# Side-chain substitutions in a minibinder against ribosomal protein L17

Target, the 50S ribosomal protein L17 of Armatimonas: MRHRIGGRQFGLASDARIALLKGLLRSMIIYKKIETTEARAKEIQPMVEKLVTRAKDDSVHSRRIARAAIGGKSASDEDIVKELFTVIAPNFKDRPGGYTRMAHKSVRRGDGAPVVVLEFVND

Starting binder, 70 residues: DERAFELFAFFIMRMPKEEAEEAEGLLERYFSPEAGDGEKERAWDEFKALVRRYLARVNRETGLPPDNNQ

The site mixes hydrophobic target residues (Phe10, Ile18, Met47, Leu51, Ile65) with basic ones (Arg8, Arg17, Lys50, Arg54). The binder meets it mainly through helices 1 and 3. Every structure and binding outcome here is computed, not measured. Each step alters the incumbent, the best binder so far, and is compared with it.

## Step 1: Arg3 to Tyr, Ile12 to Tyr

Binder Arg3 touches target Arg8 and forms a salt bridge with target Asp15; binder Ile12 hydrogen-bonds through its backbone to target Lys50. Do two tyrosines leave predicted binding intact?

Result: No, they impair it, and no reliable pose emerges. Losing the salt bridge may matter, but the substitutions cannot be separated.

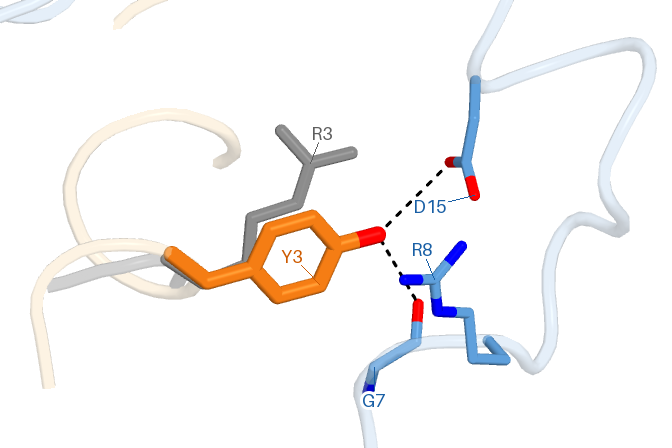
Arg3 to Tyr near target Arg8 and Asp15, with the old side chain gray, the new one orange and target residues blue. Dashes in these pictures mark polar contacts in a single prediction; the description keeps to bonds found in a majority of the models.

## Step 2: Met13 to Ser

Binder Met13 rests against target Leu51, Arg54 and Ala69. Is serine expected to increase affinity?

Result: No; a large decrease is expected, with no dependable pose. Small, polar serine probably leaves this largely hydrophobic pocket unfilled.

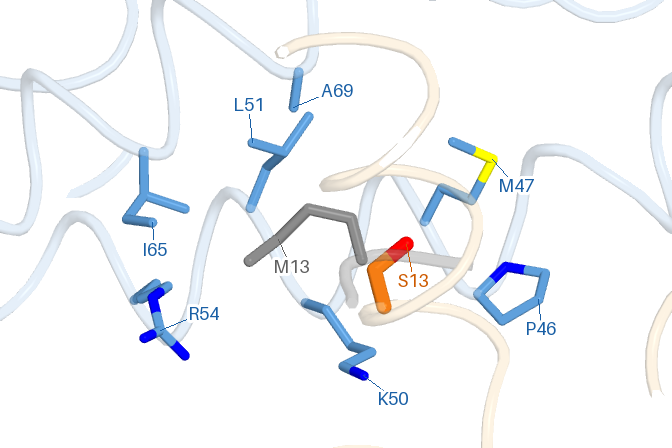
Met13 to Ser, laid onto the earlier pose, near target Leu51, Arg54 and Ala69.

## Step 3: Phe5 to Leu, Phe10 to Ala

Binder Phe5 lies against target Arg64 and Ala68, and binder Phe10 against target Ile18, Leu21, Lys22 and Met47. Could these substitutions weaken the predicted interaction?

Result: Yes, severely, and the model cannot place the binder confidently. Both remove aromatic surface, though neither is tested alone.

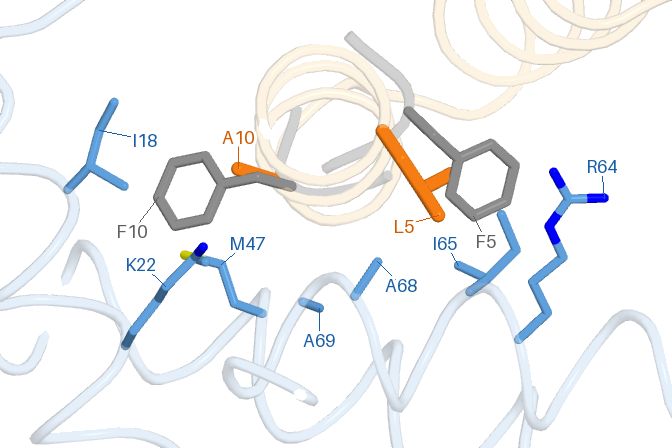
Phe5 to Leu and Phe10 to Ala near target Ile18, Met47, Arg64 and Ala68.

## Step 4: Glu6 to Met

Binder Glu6 only grazes target Lys22 and Ala68. Will methionine let the modelled binder engage more strongly?

Result: No, less strongly, and the pose becomes uncertain. Such faint contacts do not explain the loss.

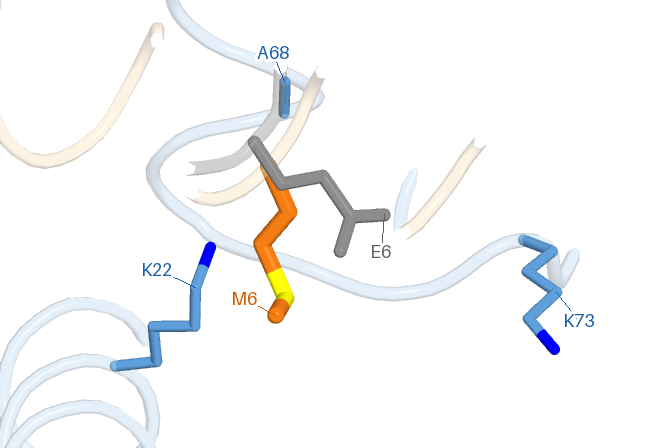
Glu6 to Met near target Lys22, Ala68 and Lys73.

## Step 5: Met13 to Tyr

Binder Met13 still sits against target Leu51, Arg54 and Ala69. What is the predicted consequence of tyrosine?

Result: Enhanced binding. Tyr13 keeps those contacts and adds target Lys50, Ile65 and Ala66, apparently filling the pocket better in this pose. The variant becomes the incumbent.

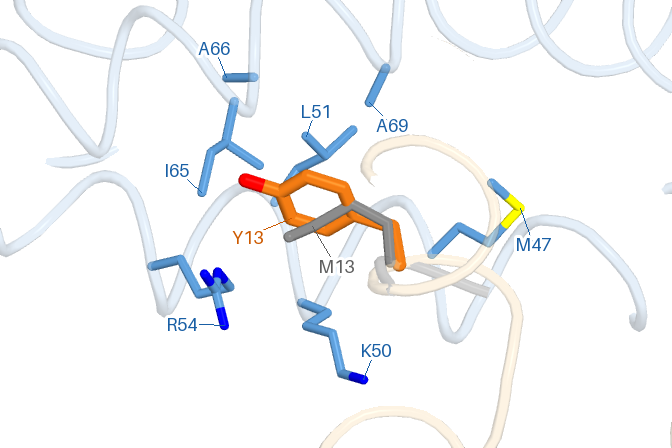
Met13 to Tyr near target Lys50, Leu51, Arg54, Ile65 and Ala66.

## Step 6: Arg3 to Glu, Tyr13 to Met

Binder Arg3 touches target Arg8 and pairs with target Asp15, while binder Tyr13 spans its pocket. Does predicted binding survive both substitutions intact?

Result: No, it is impaired. Glu3 loses the salt bridge and only brushes target Arg4 and Ile5. Met13 gives up target Ile65 and Ala66. Undoing step 5 might alone account for the decline.

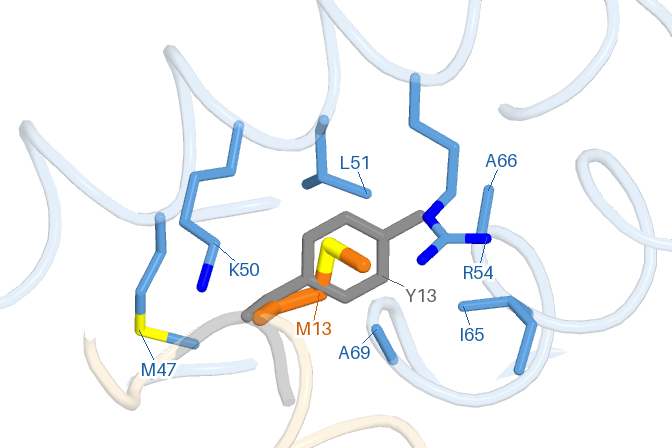
Tyr13 to Met near target Leu51, Arg54, Ile65 and Ala66.

## Step 7: Leu55 to Phe

Binder Leu55, in helix 3, has no consistent target contact. Is phenylalanine expected to raise affinity?

Result: No; a large drop is expected, and no trustworthy pose forms. The contacts offer no explanation.

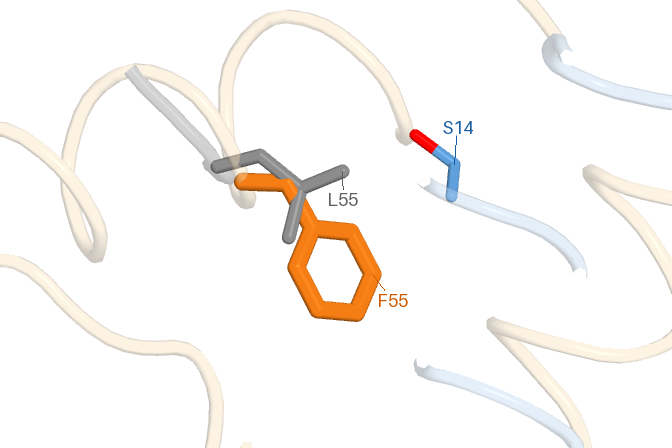
Leu55 to Phe, laid onto the earlier pose, near target Ser14.

## Step 8: Arg14 to Ile, Trp44 to Phe

Binder Arg14 touches target Met47 and forms a salt bridge with target Glu43, but lies near the like-charged target Arg17. Binder Trp44 leans on target Arg8. Could this pair weaken the predicted interaction?

Result: Unlikely; it should strengthen it. Ile14 keeps target Met47, and Phe44 touches target Gly7 and Arg8. The pose shifts: binder Phe10 trades target Met47 for Ala69, and binder Ile12's backbone bonds to target Arg54. Relieving repulsion may outweigh the lost salt bridge, though neither substitution is isolated. Both are kept.

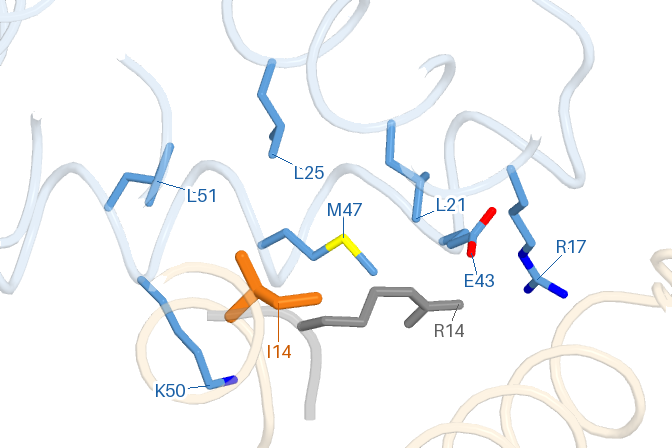
Arg14 to Ile near target Arg17, Glu43 and Met47.

## Step 9: Asn59 to Tyr

Binder Asn59 hydrogen-bonds to target Arg17. Will tyrosine give stronger predicted engagement?

Result: No, far weaker. Tyr59 makes no lasting contact, suggesting that the compact amide reaches the arginine in a way the long ring cannot.

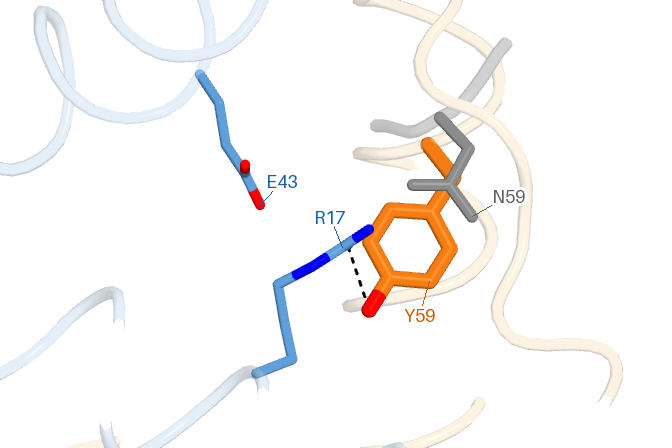
Asn59 to Tyr near target Arg17 and Glu43.

## Step 10: Met15 to Glu

Binder Met15, in the loop after helix 1, skims target Lys50 and Arg54. What does glutamate mean for predicted binding?

Result: Greatly reduced binding, with no settled pose. The contacts do not reveal why, but nearby positive charges evidently do not guarantee that an acid helps.

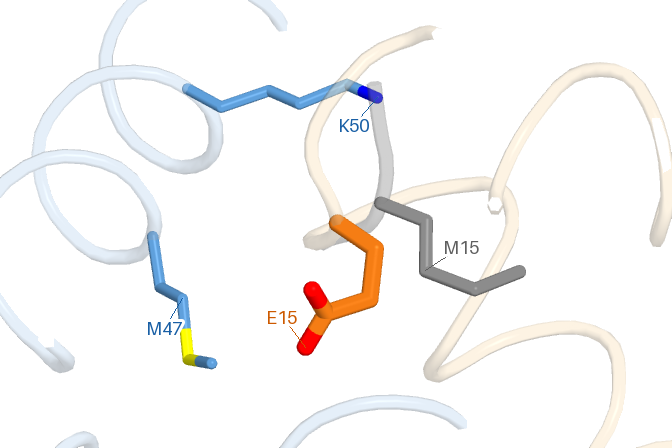
Met15 to Glu near target Met47 and Lys50.

## Step 11: Tyr13 to Met, Glu41 to Arg

Binder Tyr13 touches target Leu51, Arg54, Ile65, Ala66 and Ala69, and its backbone bonds to that arginine. Binder Glu41 has no stable target partner. Do these substitutions leave predicted binding intact?

Result: Yes, and they improve it. Unlike in step 6, Met13 retains all of tyrosine's contacts, perhaps owing to the shifted pose. Arg41 also lacks a partner. Binder Ala9 gains target Ile65 and binder Ile14 gains target Leu51, so closer packing may explain the improvement. Both are carried forward, with the credit undivided.

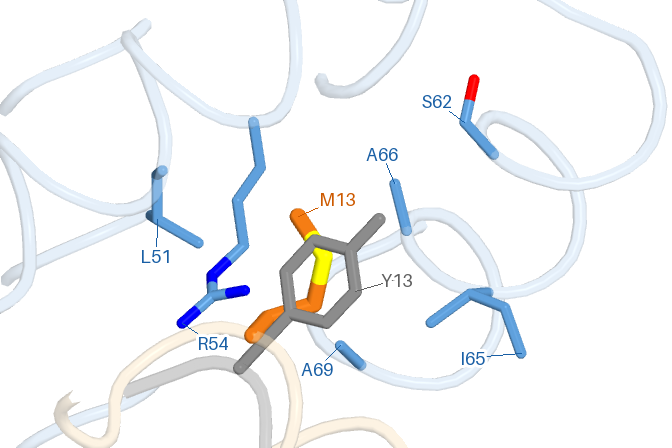
Tyr13 to Met near target Leu51, Arg54, Ile65, Ala66 and Ala69.

## Step 12: Phe44 to Ile

Binder Phe44 now makes only glancing contact with target Arg8. Is isoleucine expected to increase affinity?

Result: No; little change is expected. Ile44 loses a contact that probably contributed little. The incumbent stays.

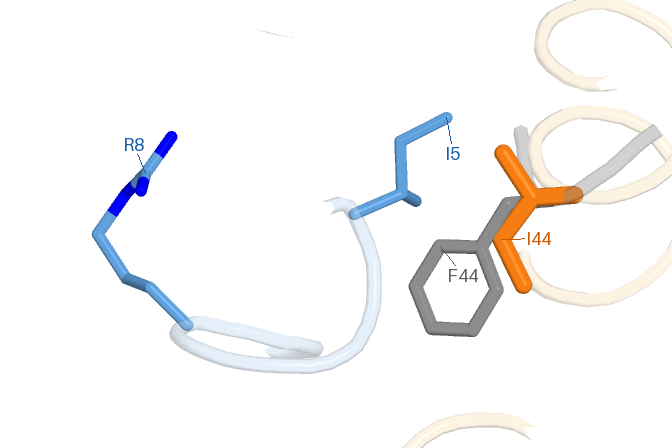
Phe44 to Ile near target Ile5 and Arg8.

## Step 13: Glu6 to Arg

Binder Glu6 now rests on target Ala68. Could reversing its charge weaken the predicted interaction?

Result: Unlikely; it should stay similar. Arg6 keeps that contact, and its closeness to the positive target Lys73 seems tolerated here. Glu6 is retained.

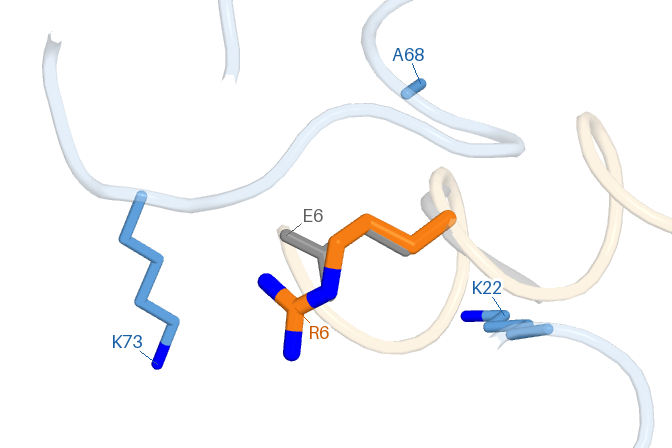
Glu6 to Arg near target Ala68 and Lys73.

## Step 14: Arg52 to Pro, Tyr54 to Val

Binder Arg52 grazes target Phe10, and binder Tyr54 covers target Met47. Will these substitutions let the modelled binder engage more strongly?

Result: No, much less strongly. Neither new residue holds a contact, and binder Leu7, Ile14 and Leu55 also lose packing. Proline may distort helix 3, and valine may be too short.

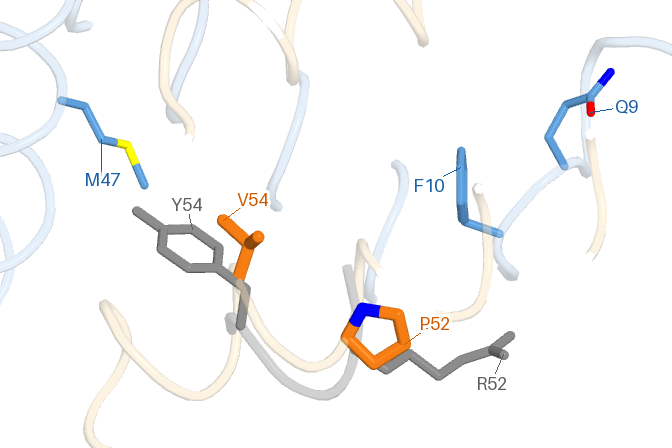
Arg52 to Pro and Tyr54 to Val near target Phe10 and Met47.

## Step 15: Phe11 to Ile

Binder Phe11 presses against target Ile18. What is the predicted effect of isoleucine?

Result: Reduced binding. Ile11 scarcely reaches that residue, and binder Leu7 and Ile14 lose target Ile18 and Leu51 respectively. The ring's reach seems to matter beyond hydrophobicity alone.

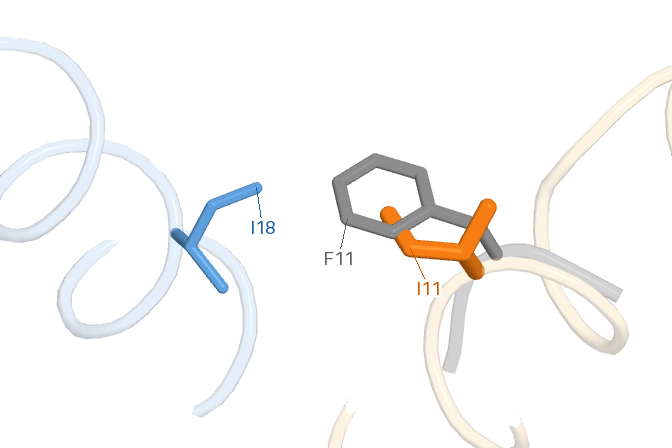
Phe11 to Ile near target Ile18.

## Step 16: Glu6 to Leu, Ile12 to Glu

Binder Glu6 touches target Ala68, and binder Ile12's backbone bonds to target Arg54. Do these substitutions leave predicted binding intact?

Result: No, they impair it badly. Both contacts persist, but binder Leu7 loses target Ile18, and binder Ala9 loses target Ile65 and Ala69. Helix 1 probably sits less snugly; either substitution could be responsible.

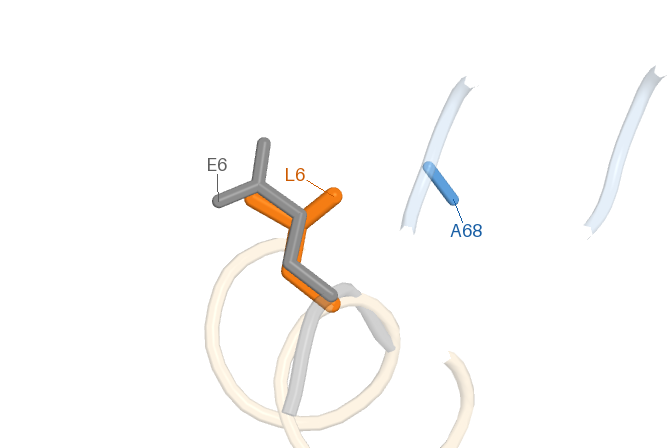
Glu6 to Leu near target Ala68.

## Step 17: Leu55 to Phe

Binder Leu55 now touches target Arg17. Is phenylalanine expected to increase affinity in this setting?

Result: Yes, an increase is expected. Phe55 contacts target Ser14, Arg17, Ile18 and Leu21. The contrast with step 7 suggests that the intervening substitutions and pose shift bring this patch within the ring's reach. The variant becomes the incumbent.

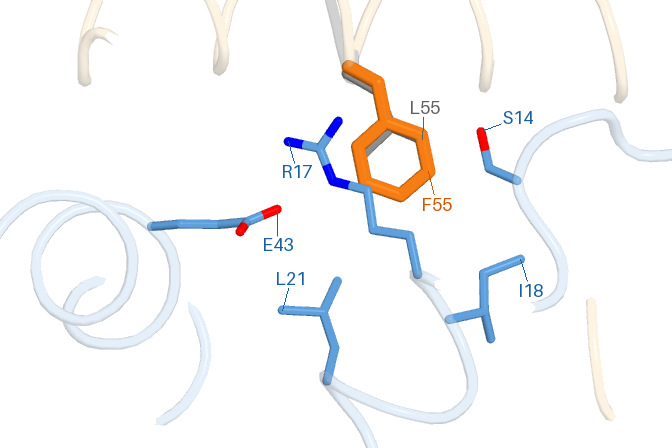
Leu55 to Phe near target Ser14, Arg17, Ile18 and Leu21.

## Step 18: Glu6 to Arg, Ile14 to Leu

Binder Glu6 touches target Ala68 and now forms a salt bridge with target Lys73. Binder Ile14 meets target Met47 and Leu51. Could this pair weaken the predicted interaction?

Result: Yes, sharply. Arg6 puts a like charge beside target Lys73, Leu14 loses target Leu51, and the pose shifts. Step 13's tolerance of arginine points toward Leu14, but Glu6 had no salt bridge to lose then, so both may contribute.

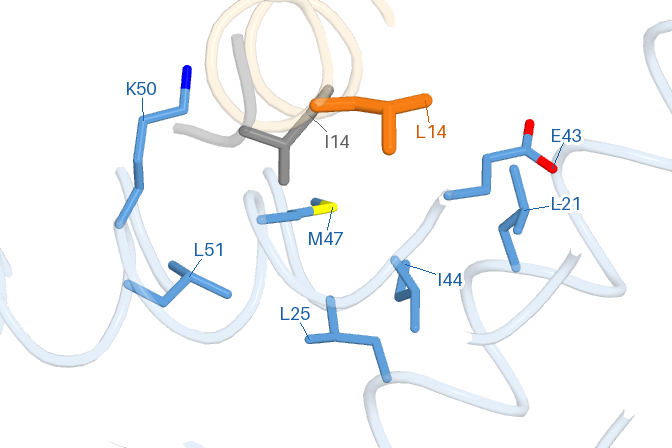
Ile14 to Leu near target Met47 and Leu51.

## Step 19: Phe5 to Arg, Phe55 to Ser

Binder Phe5 covers target Arg64, Ile65 and Ala68; binder Phe55 covers target Ser14, Arg17, Ile18 and Leu21. Will polar replacements give stronger predicted engagement?

Result: No, far weaker. Neither maintains target contact, and binder Asp67 loses its salt bridge with target Arg17. Stripping both rings probably removes too much hydrophobic packing, though their shares are unknown.

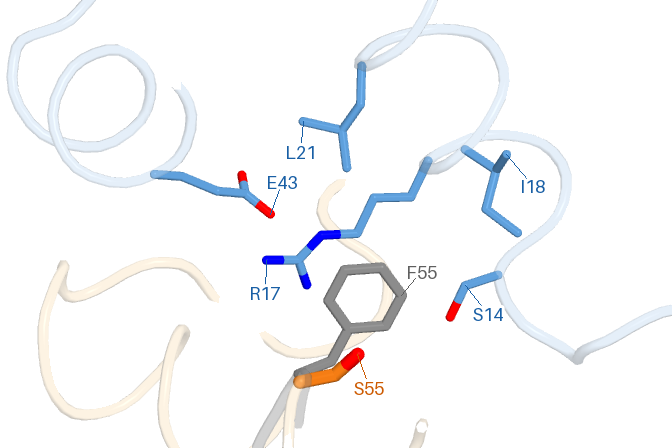
Phe55 to Ser near target Ser14, Arg17, Ile18 and Leu21.

## The final design

The best design comes from step 17 and carries Arg14 to Ile, Glu41 to Arg, Trp44 to Phe and Leu55 to Phe. Its interface is confidently modelled, and it is predicted to bind far better than the start.

Final binder: DERAFELFAFFIMIMPKEEAEEAEGLLERYFSPEAGDGEKRRAFDEFKALVRRYFARVNRETGLPPDNNQ

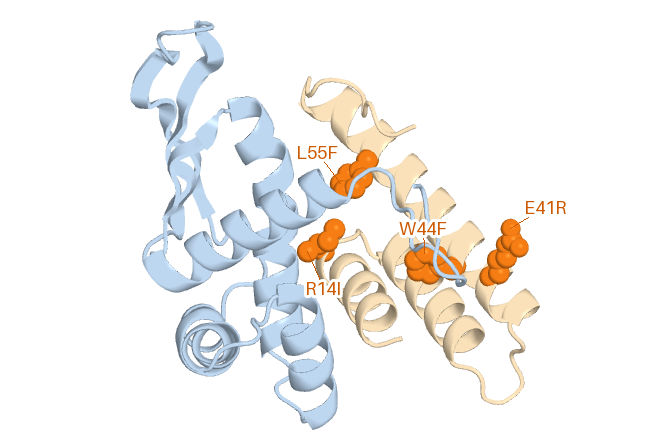
The final complex, with the target pale blue, the binder pale orange and side chains that differ from the start as orange spheres.

## What this target wants

The predictions favor a hydrophobic face on binder helix 1. Position 13 suits methionine or tyrosine, depending on context, in the pocket of target Leu51, Ile65 and Ala69. Binder Phe10 and Phe11 cover target Ile18, binder Phe5 covers target Ile65 and Ala68, and binder Ile14 meets target Met47 and Leu51. On helix 3, the models favor Tyr54 against target Met47 and, once the pose allows, Phe55 against target Ile18 and Leu21. Binder position 44 appears more forgiving.

Around this core, the models favor specific polar partners: binder Arg3 for target Asp15, binder Glu6 for target Lys73, and binder Asn59 and Asp67 for target Arg17.

They disfavor serine at binder position 13, glutamate at 15, tyrosine at 59 and isoleucine at 11. Paired substitutions also caution, less conclusively, against removing the other interface rings, replacing Ile12 or putting proline in helix 3.